# Shaping a nanobody against the AbiEii toxin

The binder covers a surface of helices and loops on AbiEii, a bacterial nucleotidyl transferase toxin of a type IV toxin–antitoxin system. Hydrophobic side chains lie there among charged ones. All structures and binding effects described here are computed, not observed in experiments.

Target sequence: MRRFLPGYRKKNTTMNALYEAAREVCDFMAKRQWKFCIIGGLAVMRWGEARVTQDVDFTLITGFGNEEDFIEPLLDHFSGRIADAASFALANRVLLLQTSSEIPFDISLGALPYEEKIIENATLFSFDDNTVVPTCSADDLFIMKLFAAREKDWRDAEGIVLRQGKKLNLSYISSYLGQLCSATDRPEILDVARRILEGKP

Starting nanobody: QVQLVESGGGMVQPGGSLRLSCAASGFTISSAYMSWVRRAPGKGPEWVSYIYGPGGNTLYADSVKGRFTISRDNAKNTLYLQMNSLKPEDTALYYCARFFPFQPGLNYWGQGTQVTVSS

Numbering runs sequentially along each chain, without an antibody scheme. At the start, the binder's framework covers target F64, L90 and A91, its CDR1 and CDR2 loops meet L112 and S182–T184, and CDR3 reaches a patch around Y114 and F147. Each mutant is compared with its parent, the best design so far.

## The CDR loops and the surface around target L112

Estimate whether Y33→L in CDR1, with F102→H and P104→L in CDR3, improves, impairs or maintains binding.

Prediction: Likely impairs. The mutant cannot be placed reliably on the target. In the parent, Y33 rests against target L112 and T184, while F102 nestles among target Y114, E115, I118, M144, F147 and L180. Polar histidine may suit that mostly hydrophobic patch poorly, but its effect is not isolated.

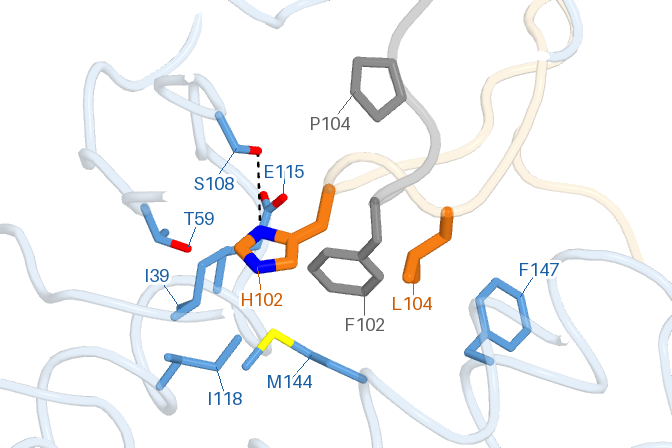
Binder F102→H and P104→L near target I118, M144 and F147, with old side chains gray, new ones orange and target residues blue. Each close-up shows one of several predicted models, with close polar atoms joined by dashes; the text counts only contacts that most of the models share.

Is the interaction likely to be reinforced by Y50→F in CDR2, with P101→E and P104→K in CDR3?

Prediction: No, likely undermined. Again the binding arrangement is uncertain. The parent's Y50 and P101 both touch target L112. Trading two prolines for charged residues may loosen CDR3 and bring charge against nonpolar surface, though the missing tyrosine hydroxyl could also matter.

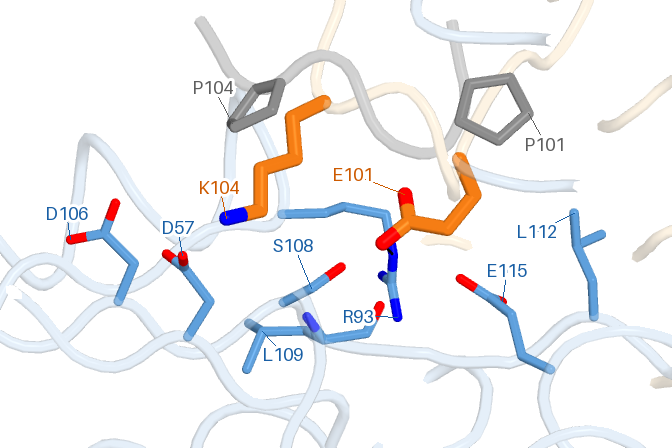
Binder P104→K and P101→E near target R93, L112 and E115.

## The edge formed by target F147 and S182–R186

Hypothetically, would S31→H in CDR1 make binding worse or better?

Prediction: Neither. Serine only grazes target T184 and D185, whereas histidine forms a hydrogen bond with S182. That bond may merely replace one with water. The parent stays.

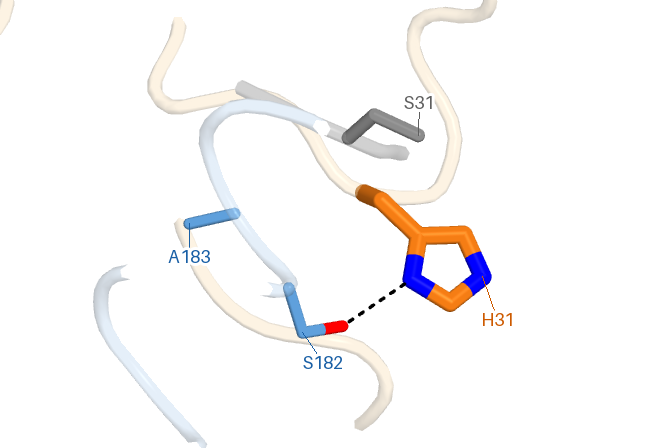
Binder S31→H beside target S182 and A183, with the old binder overlaid on the new pose.

Is binding preserved with Q103→F in CDR3?

Prediction: Yes, essentially preserved. Glutamine's hydrogen bond to the backbone of target A148 gives way to ring contacts with F147 and A148. Other contacts form, but binder F102 loses target F147, so the changes may cancel. The substitution is not kept.

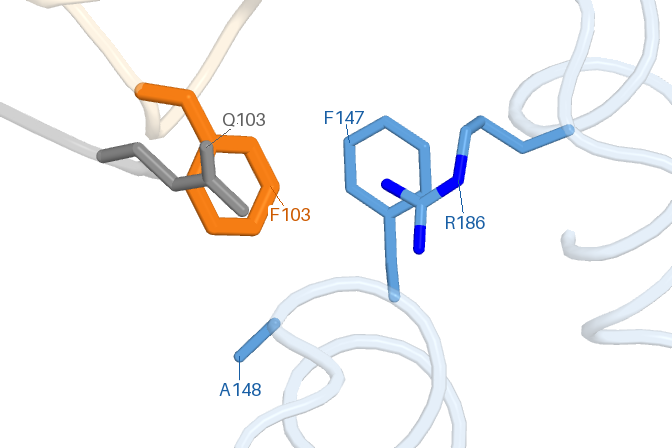
Binder Q103→F near target F147, A148 and R186.

Gain, loss or no change from L106→R in CDR3?

Prediction: Gain. Leucine has no lasting target contact, and arginine lands near target R186, a like charge that should repel it. The benefit therefore seems indirect. Binder R98 gains a hydrogen bond to the backbone of target A183 and a salt bridge with D185, and binder Y33 reaches target L180. This mutant becomes the parent.

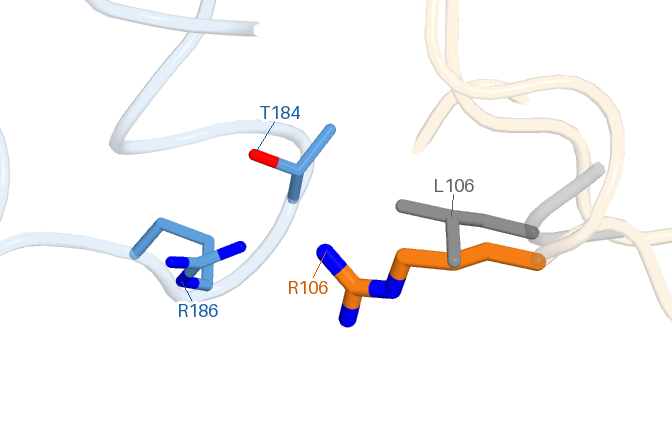
Binder L106→R near target T184 and R186, with the old binder overlaid on the new pose.

Should I expect R98→L in CDR3 to boost binding?

Prediction: No, expect a steep decline. Leucine can form neither the hydrogen bond to target A183 nor the salt bridge with D185, and it finds no stable contact of its own. A new backbone bond between binder A32 and target A183 does not compensate. This single substitution suggests that R98 is a polar anchor.

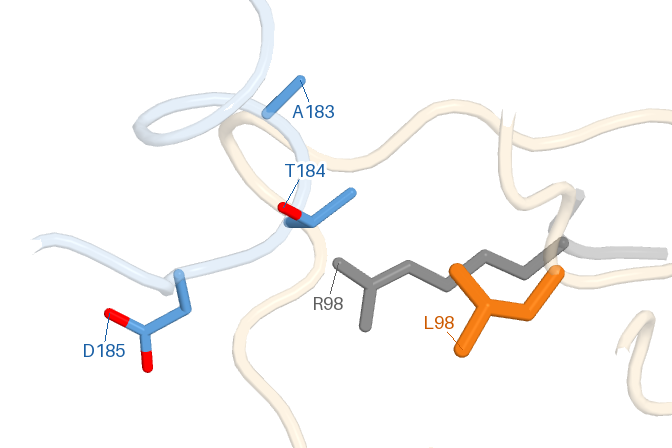
Binder R98→L beside target A183, T184 and D185.

Estimate whether S31→F and Y33→M in CDR1, with F100→H in CDR3, improve, impair or maintain binding.

Prediction: Likely impair, and severely. Binder F31 and M33 gain backbone hydrogen bonds along target A183–D185. However, H100 loses phenylalanine's contact with target T184, and binder R98 loses both its polar links. CDR1 may engage this stretch at R98's expense, though no one substitution can be blamed.

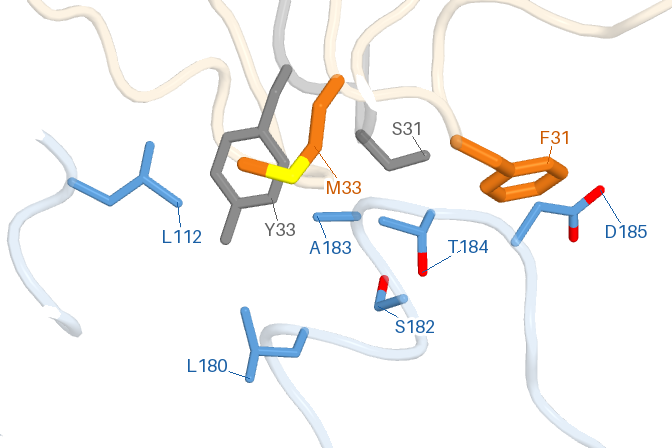
Binder Y33→M and S31→F near target L112, L180 and S182–D185.

Is the interaction likely to be reinforced by Y33→T, F100→Y and Q103→M together?

Prediction: No, likely badly undermined. No dependable model of the complex emerges, so the new contacts are unknown. Threonine is probably too short to replace tyrosine against target L180 and A183, and methionine cannot donate the hydrogen bond that glutamine now makes to the backbone of target F147.

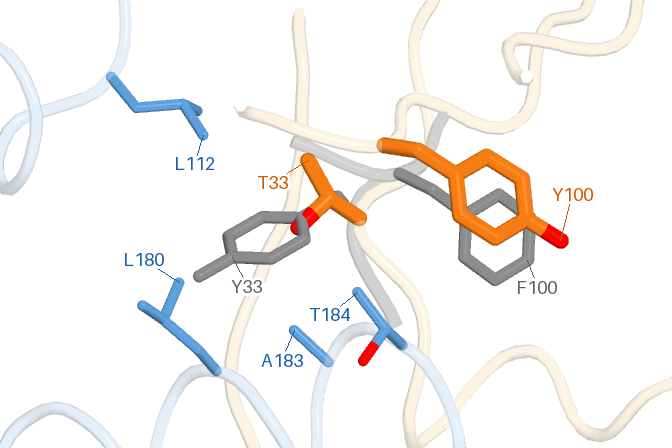
Binder Y33→T and F100→Y near target L180, A183 and T184.

Hypothetically, would F100→Y alone make binding worse or better?

Prediction: Neither. Both rings lie against target T184, and the hydroxyl adds no contact. This suggests that the previous decline stems from the other substitutions or from the combination. The parent keeps F100.

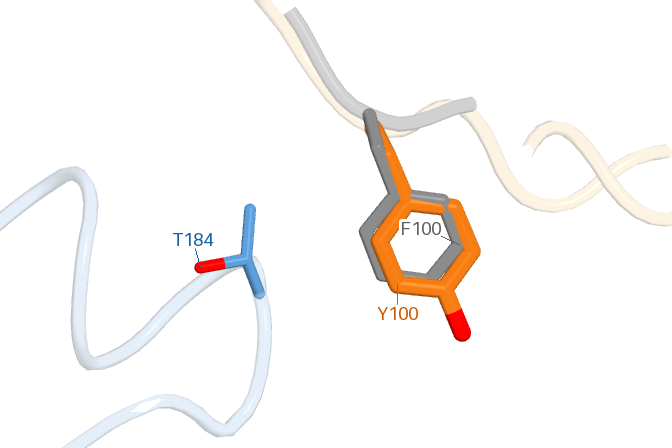
Binder F100→Y beside target T184.

Is binding preserved with Q103→F, now that the parent carries R106?

Prediction: No, it is reduced. Phenylalanine again meets target F147 and A148, but the glutamine it replaces already touches F147 and bonds to its backbone. The ring may thus add too little to repay the lost bond. A substitution that is neutral in one parent can be costly in another.

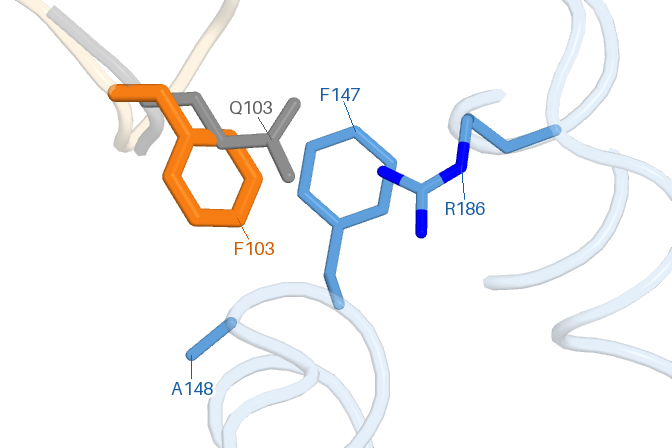
Binder Q103→F near target F147, A148 and R186.

## CDR3 and the surface from target R93 to T184

Gain, loss or no change from F99→R, F100→V and F102→L together?

Prediction: Loss. Binder position 99 leaves target L112 and sets a positive charge beside R93. Position 100 moves from target T184 to F147, and the smaller L102 no longer reaches target I118 or M144. Binder R98 also loses its links. Any of these could outweigh the contacts gained elsewhere in the loop.

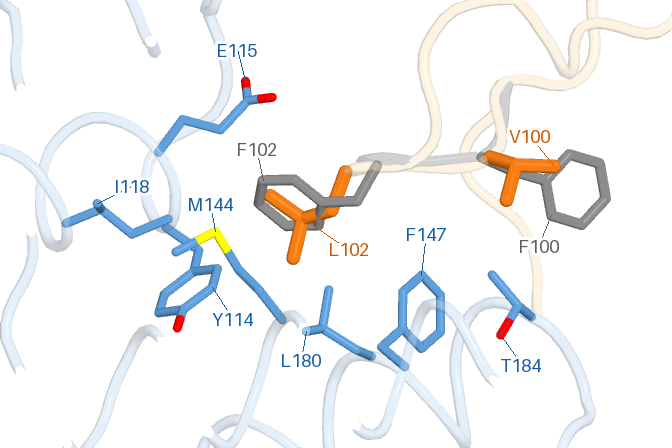
Binder F102→L and F100→V near target I118, M144, F147 and T184.

Should I expect Q103→R to boost binding?

Prediction: No, expect a large decline. Arginine touches target A148 but gives up the bond to F147 and approaches the positive R186. Repulsion alone is an incomplete explanation, since binder R106 tolerates the same neighbor. The accompanying loss of binder R98's links to target A183 and D185 may matter more.

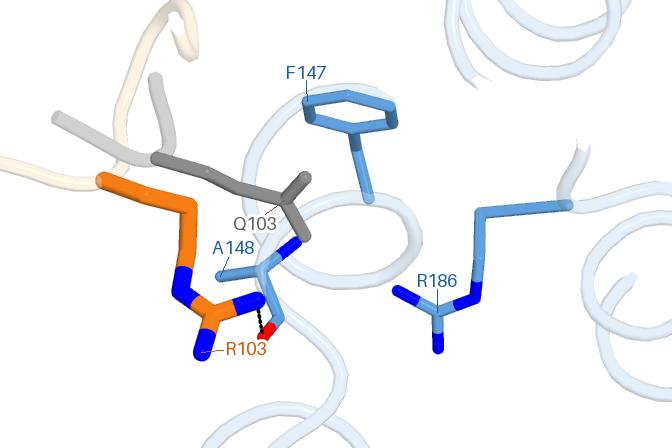
Binder Q103→R near target F147, A148 and R186.

Estimate whether P104→I improves, impairs or maintains binding.

Prediction: Likely improves, by a wide margin. Proline sits against target N92 and V94, whereas isoleucine reaches F147, L180 and T184. Removing proline's constraint may let the loop settle a branched hydrophobic side chain on this largely nonpolar surface. Binder S31, Y50 and P101 gain contacts, Q103 releases target F147, and R106 is no longer close to target R186. This mutant becomes the parent, carrying I104 and R106.

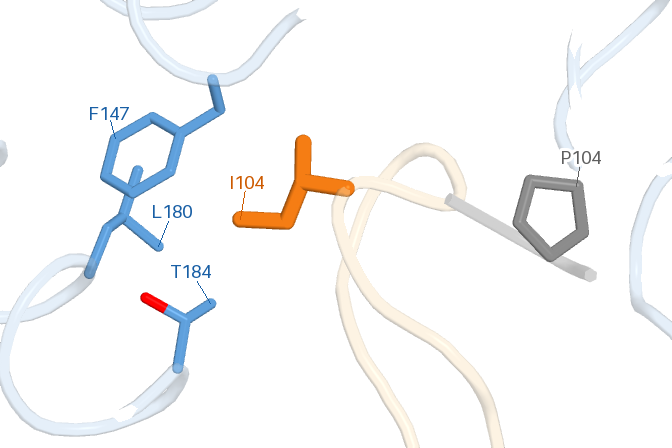
Binder P104→I near target F147, L180 and T184, with the old binder overlaid on the new pose.

Is the interaction likely to be reinforced by G105→L?

Prediction: No, likely left as is. Leucine reaches target T184 where glycine has no regular partner, but neighboring binder I104 loses target L180. One contact seems to replace another, and the parent stays.

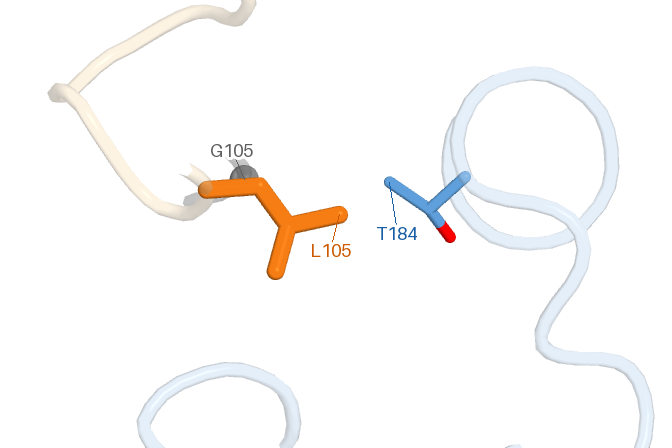
Binder G105→L beside target T184.

## CDR2 and CDR3 around target L112–E115

Hypothetically, would Y52→V and G55→E in CDR2, together with G105→L, make binding worse or better?

Prediction: Better. Tyrosine touches target P113, while compact, nonpolar valine fits against both L112 and P113. Binder E55 has no consistent target contact, and L105 makes the same trade as before. Binder F102 loses a backbone hydrogen bond to target E115, and W109 loses target A91. Since G105→L alone is neutral, the CDR2 substitutions probably contribute, but their roles cannot be separated. All three are carried forward.

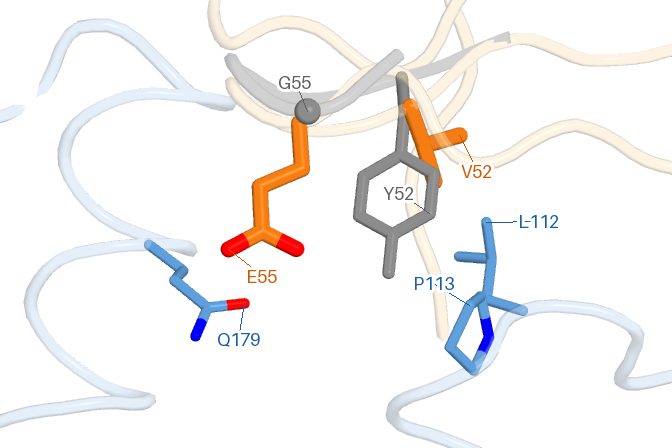
Binder Y52→V and G55→E near target L112, P113 and Q179.

Is binding preserved with P101→M in CDR3?

Prediction: No, it is sharply reduced. Methionine keeps proline's contacts with target L112, E115 and L180 and adds Y114, so the contacts do not explain the result. Proline's rigidity may hold the loop in a useful shape. The parent keeps P101.

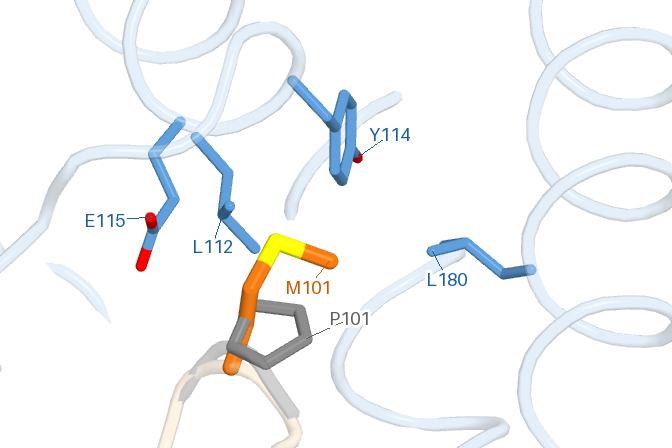
Binder P101→M among target L112, Y114, E115 and L180.

## The whole interface

The best design carries Y52→V, G55→E, P104→I, G105→L and L106→R. Its interface is modelled with confidence, and it is predicted to bind far better than the starting nanobody.

Final nanobody: QVQLVESGGGMVQPGGSLRLSCAASGFTISSAYMSWVRRAPGKGPEWVSYIVGPEGNTLYADSVKGRFTISRDNAKNTLYLQMNSLKPEDTALYYCARFFPFQILRNYWGQGTQVTVSS

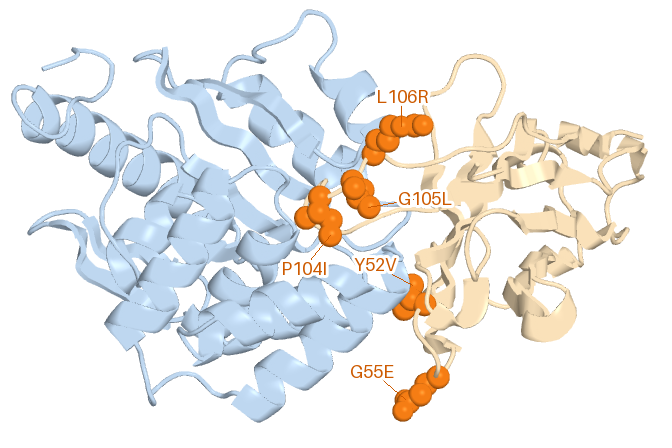
The final complex, with the target pale blue, the binder pale orange and side chains that differ from the start as orange spheres.

The predictions favor broad hydrophobic coverage. Binder W47, Y50, L59 and F99 cover target F64, while Y33 and V52 meet target L112. In CDR3, the favored side chains are proline at 101, an aromatic ring at 102 for target Y114, I118 and M144, and isoleucine at 104 for target F147. Either phenylalanine or tyrosine at 100 suits target T184.

They also favor particular polar residues in the binder. R98 bonds to the backbone of target A183, although its earlier salt bridge is not among the final contacts. Q103 ends up bonded to the backbone of target R93, and R106 appears to help indirectly.

The predictions argue against leucine at binder position 98, methionine at 101, arginine at 103, and replacing several interface aromatics at once. An added contact is no guarantee of a predicted gain, so check what the rest of the binder gives up to make it.